Engineer: The target is the protein-export chaperone SecB from Eubacteriales: MRITTNYESPLVLKNIMITDGIFKRTEDSLENVELRVNVAHNIEQLSEVEYKITLELSVADPEGKLSVFVKGMAVFETEQENKMLIERNTIAIMFPYFRSYVSTLTTQPGMTPIVLPAMNIVAMLAQKNE

The starting binder is a nanobody: QVQLQESGGGLVQAGGSLRLSCAAAGRTSNILMMGWFRQAPGKEREFVGTMFLGGDSTYYADSVKGRFIISRDNAKNTVYLQMNSLKPEDTAVYYCAAEDPYDPNRDVFNYWGQGTQVTVSS

In silico complex, binder last:
Amino acid sequence: MRITTNYESPLVLKNIMITDGIFKRTEDSLENVELRVNVAHNIEQLSEVEYKITLELSVADPEGKLSVFVKGMAVFETEQENKMLIERNTIAIMFPYFRSYVSTLTTQPGMTPIVLPAMNIVAMLAQKNE
Amino acid sequence: QVQLQESGGGLVQAGGSLRLSCAAAGRTSNILMMGWFRQAPGKEREFVGTMFLGGDSTYYADSVKGRFIISRDNAKNTVYLQMNSLKPEDTAVYYCAAEDPYDPNRDVFNYWGQGTQVTVSS
């Protein structure tokens, strides 16, 4: 299947995949459970114009009643070397795929599916630098 | 493949303070959170507090909020529980626990220490 558009981007997503999806819960009620979201990433430059981004997403409550962990990667291509473009944009492009997978993992009997809210990716990336 | 070791327990008078330590060793790079649980004689193990290691945010049971503080030392892979204004009701064995999502154990907290006794006398 091929999709084309008149609105080309200077960033090309060449490949994206989820490599790990882990769901664990206790038999306890999940009513009123407070979930915390954590995101970590890594950027590896494969060539002048190719970049591999690894993303890890964790959704868990402090009491250990529910834990969802998702890991995946994407390869992006630029027109020329541009680390800034990669650093600023790739996580935001990848995040909806991870949000969708979390919803899929949690769509099951005995719980309300988790739909992650829109998140401030710029703020999350700024925390990484400390 | 993760080993947890608690220390710092002991006997203290009501109103006093103790600081517990939990040292993590082994393959610790995948640990997402570390927490404290306690078990008094004849009771079920209960949640005390947890720290999420990604941002050091903490969360506590209502019974200890404002009195107990979790902190950590990244250089030593050690998490602490500072217990202030201790009450006789806090008497229990305190356990450190950790979550590694890759461990095949079905439990969310899949690594546990041996426990350290805290006794609060009136």

Where does it sit?

Analyst: On a strand surface of SecB that includes Ile22, Lys24, Arg36, Ser67 and Phe69, and on the loop from Asp61 to Gly64. Numbering runs sequentially along each chain, not by an antibody scheme. Every structure and outcome here is a model's prediction, not a measurement. Each mutant is compared with the template, the best design so far.

Engineer: Tell me whether D100T leaves the nanobody binding better or worse.

Analyst: Worse, in the prediction. Asp100 in CDR3 only grazes the target's Lys24. Thr100 and the binder's Asp107 both form backbone hydrogen bonds to that lysine, but those from Asp103 and Asn105 disappear. The original aspartate may help shape the loop.

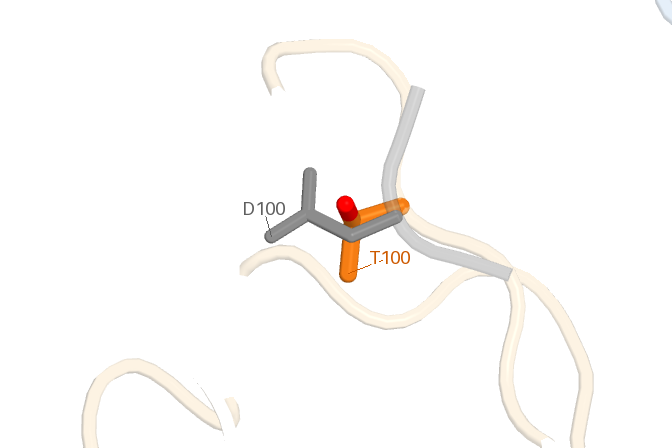
Position 100 in D100T, with the old side chain gray, the new one orange, and no target residue (otherwise blue) close enough to draw. The close-ups each come from a single predicted structure, whose polar contacts are dashed; the text goes by what most predictions agree on, which may be fewer bonds.

Engineer: Say we introduce G54N and V108N. Gain, loss or no real change?

Analyst: A predicted loss. In CDR2, Asn54 hydrogen-bonds to the target's Asn38, which glycine hardly reached. In CDR3, Asn108 bonds to the backbone of target Gly64 and Lys65 but gives up valine's packing against Leu66 and Ser67. The new polar contacts may not repay that lost packing.

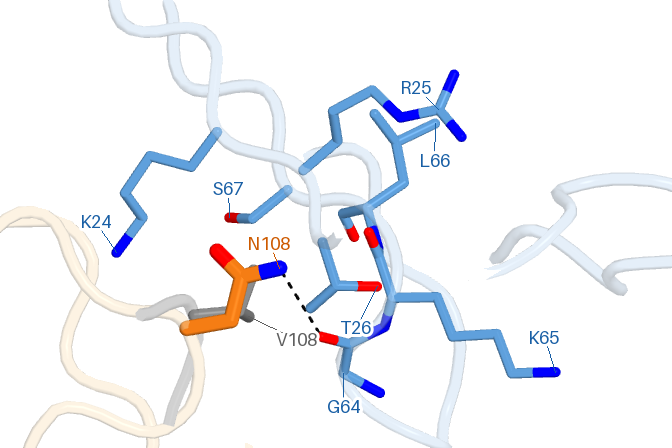
V108N beside target Lys24, Gly64, Lys65, Leu66 and Ser67.

Engineer: Would G54R with G55A bind any differently?

Analyst: Yes, more strongly as modelled, so this becomes the template. Arg54 lies against the target's Ala40 and forms a salt bridge with Glu56, while Ala55, like the glycine before it, just brushes Asn38. Arginine's reach and charge plausibly help, though replacing two glycines may also steady CDR2.

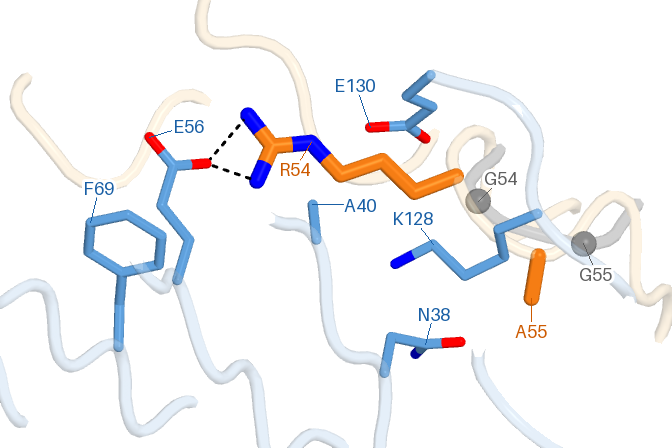
G54R and G55A near target Asn38, Ala40 and Glu56.

Engineer: Rank M33Y plus F52T against the template.

Analyst: The template is predicted to bind far more strongly. In CDR1, Tyr33 bonds to the target's Ser58 and packs against Ala60, where methionine made little contact. But Phe52 in CDR2 covered target Arg36, Asn38, Ala60 and Pro62, and threonine keeps only Asn38. Losing that broad ring is a likely cost, though the tyrosine may share the blame.

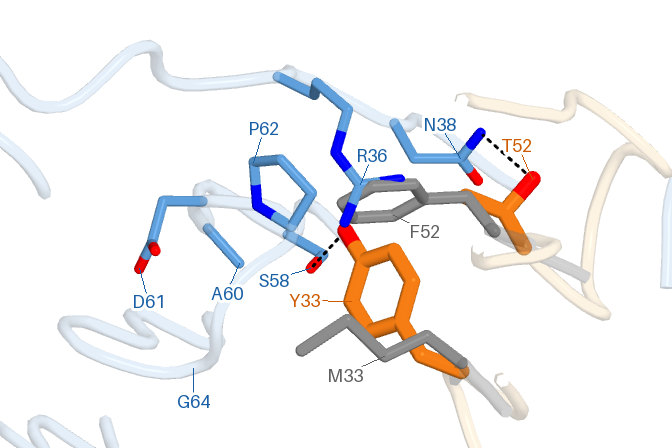
F52T and M33Y among target Arg36, Asn38, Ser58, Ala60 and Pro62.

Engineer: Are A55P and P101A together likely to be harmful?

Analyst: Yes, the model suggests so. Pro55 adds a backbone hydrogen bond with the target's Asn38, and Ala101 in CDR3 still rests on Phe69 as proline did. The contacts don't explain the decline; adding one proline and removing another may disturb the loops' shapes.

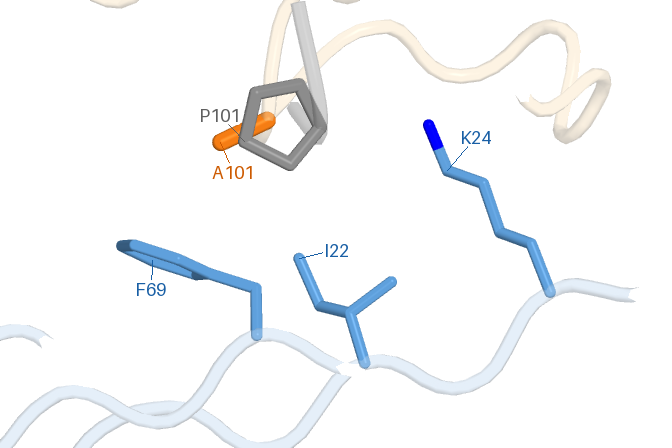
P101A with target Ile22, Lys24 and Phe69.

Engineer: Do E99R and Y102R, both in CDR3, leave binding better or worse?

Analyst: Worse, as computed. Arg99 keeps glutamate's hydrogen bond to the target's Ser67 and adds one to Ser58. Arg102 stays on Phe69 but abandons tyrosine's contacts with Asp20 and Ile22. It pairs with Glu56, while the binder's Arg54 loses that partner, so a salt bridge merely changes hands as aromatic packing is lost.

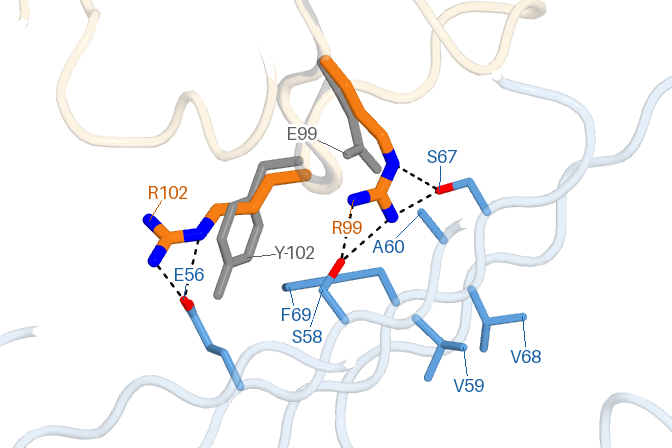
Y102R and E99R near target Glu56, Ser58, Ser67 and Phe69, with the old binder laid onto the new pose.

Engineer: Suppose we make F52Y alone. Gain or loss?

Analyst: A modelled loss. Tyrosine keeps the target's Asn38 and picks up Ser58, but leaves Arg36, Ala60 and Pro62. The binder's Thr50 also lets go of Pro62. The extra hydroxyl seems hard to accommodate without shifting the ring.

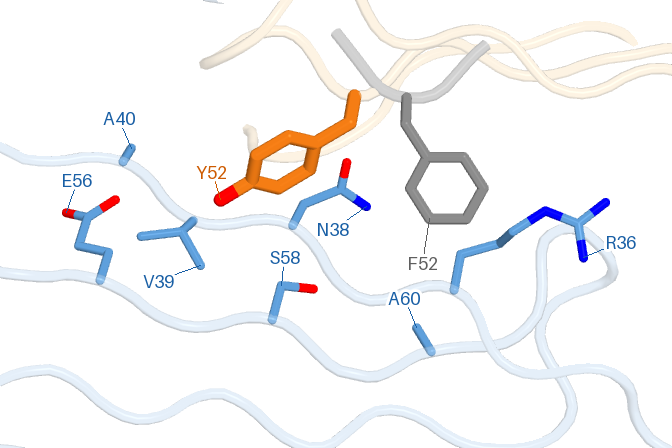
F52Y near target Arg36, Asn38, Ser58 and Ala60.

Engineer: Would R54N with F109I make any difference?

Analyst: Essentially none is predicted, and the template stays. Asn54 replaces the salt bridge with hydrogen bonds to the target's Glu56 and Asn38, still touching Ala40. In CDR3, Ile109 keeps phenylalanine's contact with target Gly64 but loses Glu63. Unless the two effects cancel, position 54 can manage without a charge.

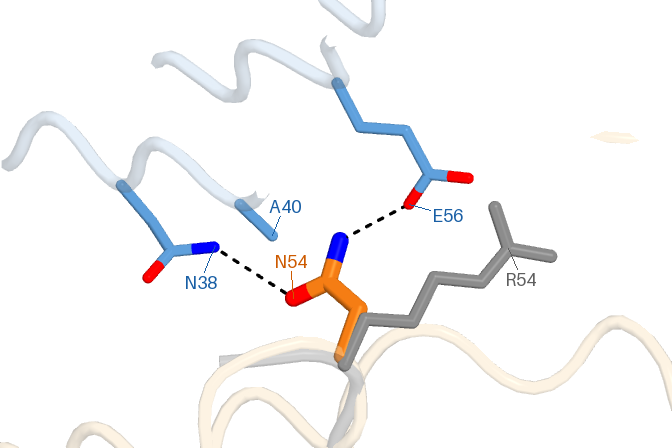
R54N with target Asn38, Ala40 and Glu56, the old binder laid onto the new pose.

Engineer: Which binds more strongly, the template or a mutant with M33R and S57N?

Analyst: The mutant appears stronger in the prediction and becomes the template. Both old side chains scarcely met the target. Now Arg33 hydrogen-bonds to the backbone of its Asp61, and Asn57 in CDR2 to its Asn38. The binder's Tyr59 also engages Asn38, although Thr50 leaves Pro62. Either substitution, or both, could supply the gain.

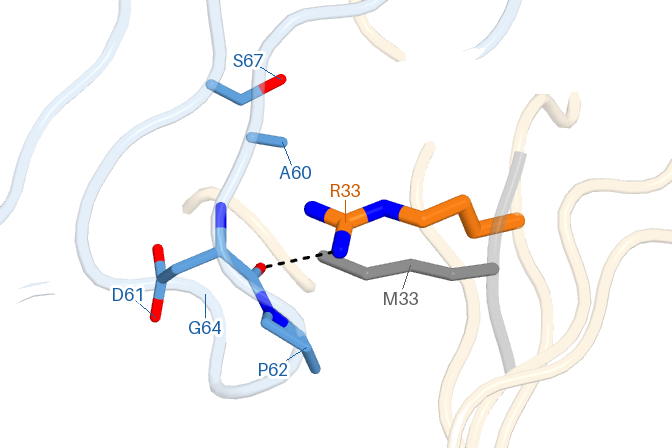
M33R beside target Ala60, Asp61, Pro62 and Gly64.

Engineer: Is R106K likely to hurt?

Analyst: No, it is predicted to be neutral, and we keep arginine. This CDR3 residue only skims target Lys24, Arg25 and Glu27, and lysine skims just Lys24. Keeping the charge at a marginal position would be expected to matter little.

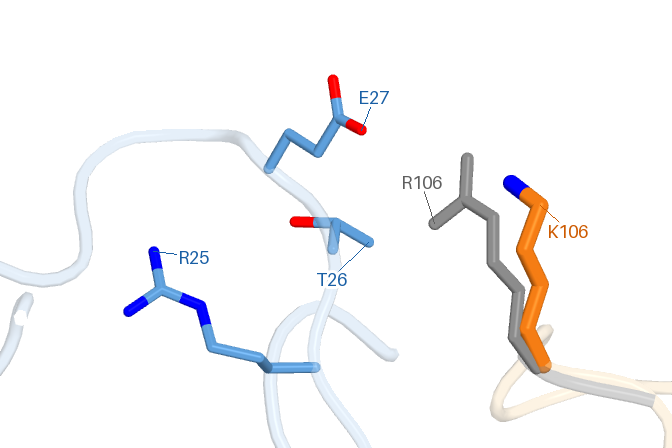
R106K near target Arg25, Thr26 and Glu27.

Engineer: Tell me whether F52S is better or worse.

Analyst: Worse, by the prediction. In this template Phe52 lies across target Asn38, Val39, Ala40 and Ser58, whereas serine hardly reaches Asn38. The binder's Tyr59 loses its hold on Asn38 too, suggesting that the ring both covers the strands and supports its neighbour.

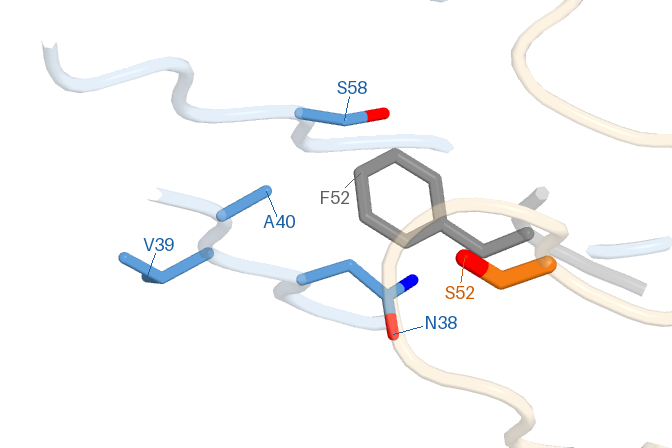
F52S facing target Asn38, Val39, Ala40 and Ser58.

Engineer: Say we combine F52V and N110E. Gain, loss or neither?

Analyst: A computed loss. Valine retains only the target's Asn38 out of phenylalanine's patch. In CDR3, Glu110 forms a salt bridge with Lys24, which asparagine barely approached. The pair can't be separated, but the result fits position 52 needing size as well as hydrophobicity.

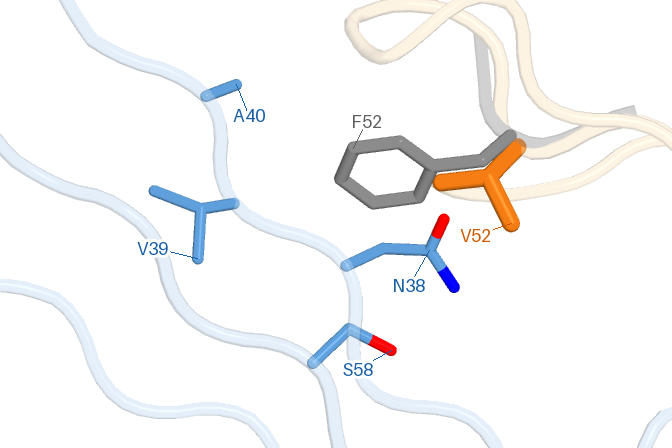
F52V facing target Asn38, Val39, Ala40 and Ser58.

Engineer: Would Y59N with Y102H bind differently?

Analyst: Yes, far more weakly in the model. In CDR2, Asn59 bonds to the target's Arg36 and still touches Pro62, but loses tyrosine's packing and hydrogen bond at Asn38. His102 preserves the bond to Asp20 and contact with Ile22 and Phe69, though it no longer packs against Asp20. Both side chains shrink, and either could be responsible.

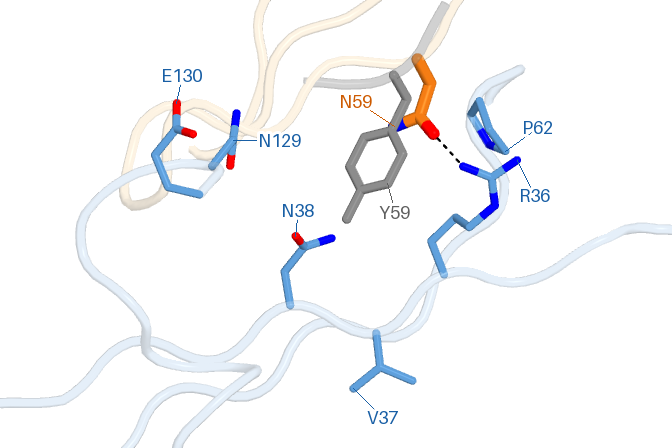
Y59N near target Arg36, Asn38 and Pro62.

Engineer: Rank R33K plus N57T against the template.

Analyst: The template is expected to bind more strongly. Lys33 lacks arginine's hydrogen bond to the target's Asp61 backbone, Thr57 lacks asparagine's bond to Asn38, and the binder's Tyr59 also releases Asn38. Lysine keeps the charge, so hydrogen-bond geometry at one or both positions probably matters.

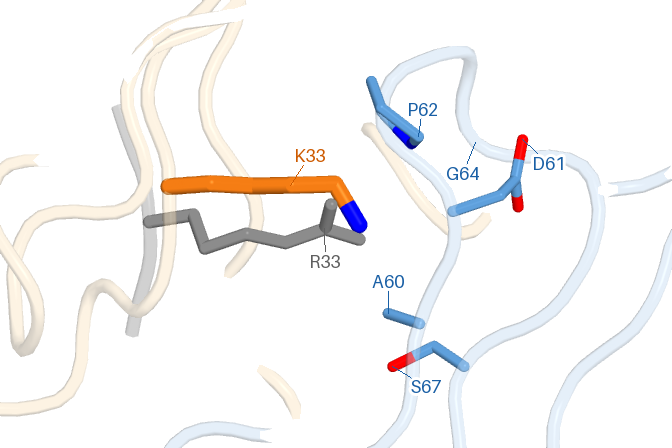
R33K beside target Ala60, Asp61 and Pro62.

Engineer: Is T58I likely to be harmful?

Analyst: No, it is predicted to help, and it becomes the template. Thr58 in CDR2 only brushes target Asn129 and Glu130, and isoleucine has no lasting target contact at all. The benefit is probably indirect: the binder's Arg33 adds a bond to the backbone of target Pro62, Thr50 packs on that proline again, and Leu32 reaches the target's Ser58.

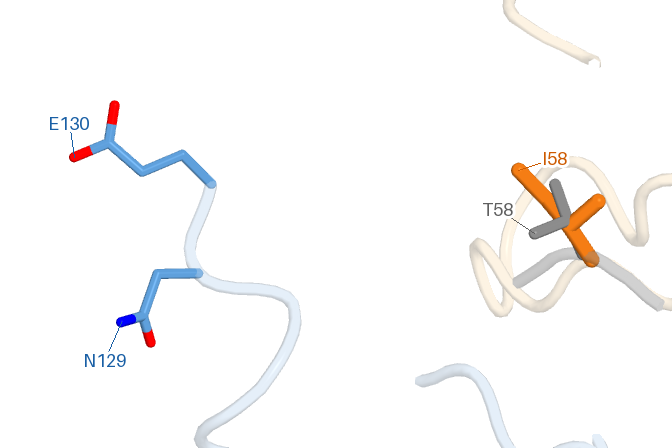
T58I near target Asn129 and Glu130.

Engineer: Do P101G and V108P leave binding better or worse?

Analyst: Worse, as modelled. Gly101 loses proline's packing on the target's Phe69. Pro108 keeps valine's contacts with Lys24, Gly64 and Ser67 and adds Arg25 and Leu66. That wider contact may not offset a more flexible loop that covers less of Phe69.

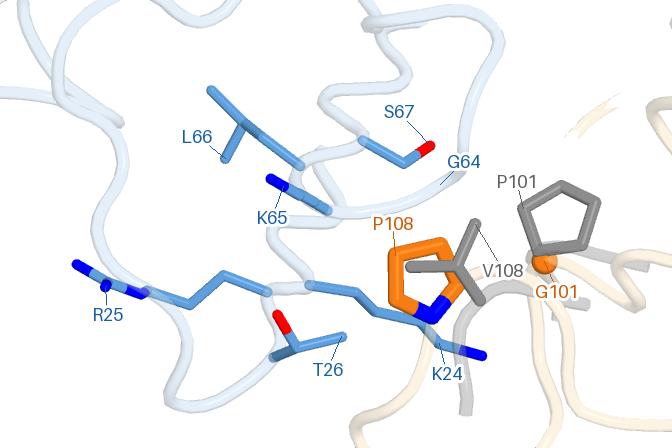
V108P and P101G, with target Lys24, Arg25, Gly64, Leu66 and Ser67.

Engineer: Suppose we put in N110W. Gain or loss?

Analyst: A predicted loss. Unlike asparagine, tryptophan packs against target Glu63 and Gly64 and bonds to the Glu63 backbone. However, the binder's Val108 comes off Lys24 and Gly64, and Asp103 loses its backbone bond to Lys24. The bulky ring appears to displace existing CDR3 contacts.

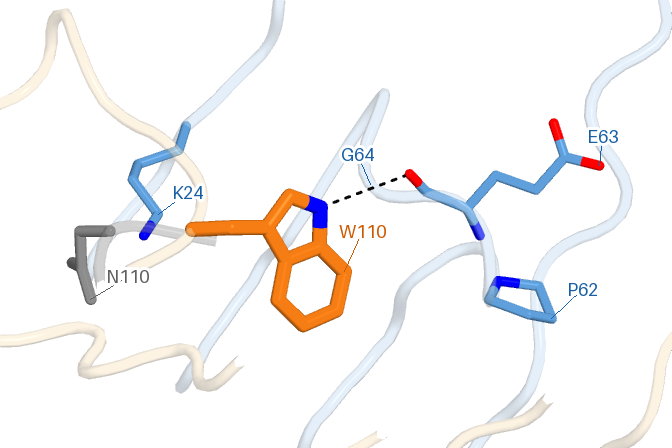
N110W beside target Lys24, Glu63 and Gly64.

Engineer: Would P101T with N110D change binding?

Analyst: Yes, it is computed to be weaker. Thr101 still meets the target's Phe69, and Asp110 gains a salt bridge with Lys24. But the binder's Tyr102 leaves Phe69, Phe109 leaves Glu63, and Asp103 loses its bond to Lys24. Either substitution might be rearranging CDR3.

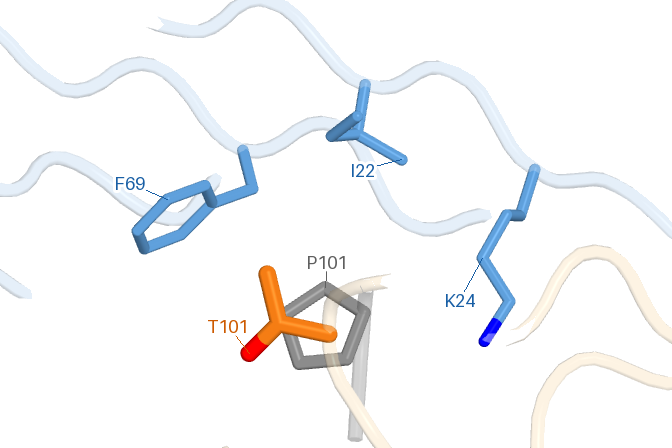
P101T with target Ile22, Lys24 and Phe69.

Engineer: Which design is best overall?

Analyst: The one carrying M33R, G54R, G55A, S57N and T58I: QVQLQESGGGLVQAGGSLRLSCAAAGRTSNILRMGWFRQAPGKEREFVGTMFLRADNIYYADSVKGRFIISRDNAKNTVYLQMNSLKPEDTAVYYCAAEDPYDPNRDVFNYWGQGTQVTVSS

It is predicted to bind far better than the start, with a confidently modelled interface.

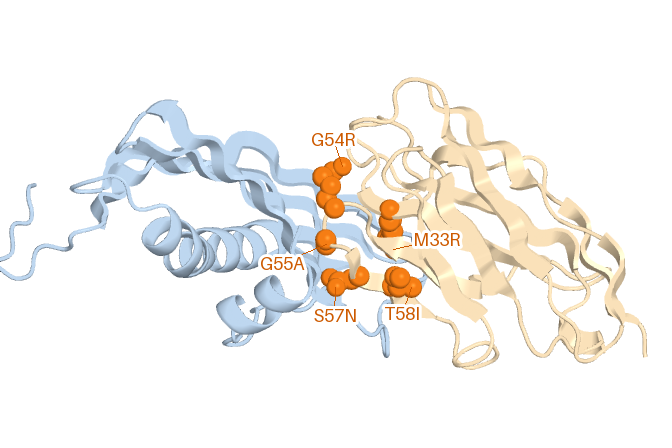
The whole final complex, with the target pale blue, the binder pale orange and side chains that differ from the start as orange spheres.

Engineer: So what does this target want from a binder?

Analyst: The predictions favor aromatic coverage supported by well-placed hydrogen bonds. Phenylalanine at binder position 52 lies over target Asn38 and Ser58, with Tyr59 spanning Arg36, Asn38 and Pro62. Tyr102 covers target Asp20, Ile22 and Phe69, with Pro101 and Leu32 also on Phe69. Val108, Phe109 and framework Phe47 pack along the target's Pro62 to Gly64 stretch.

Around these, they favor Arg33 bonding to that loop's backbone, Asn57 bonding to Asn38, and a side chain at 54 able to bond to Glu56, though those substitutions only appear in pairs. Isoleucine at 58 seems to help indirectly.

They disfavor shrinking Phe52 or adding a hydroxyl to it, and every mutant that replaces Tyr59, Pro101, Tyr102 or Val108 also fares worse, always alongside a second substitution. Avoid chasing the target's Lys24 with an acid at 110, crowding that position with tryptophan, or swapping Asp100 for threonine. In these models, a new contact often fails to pay when it displaces an existing one.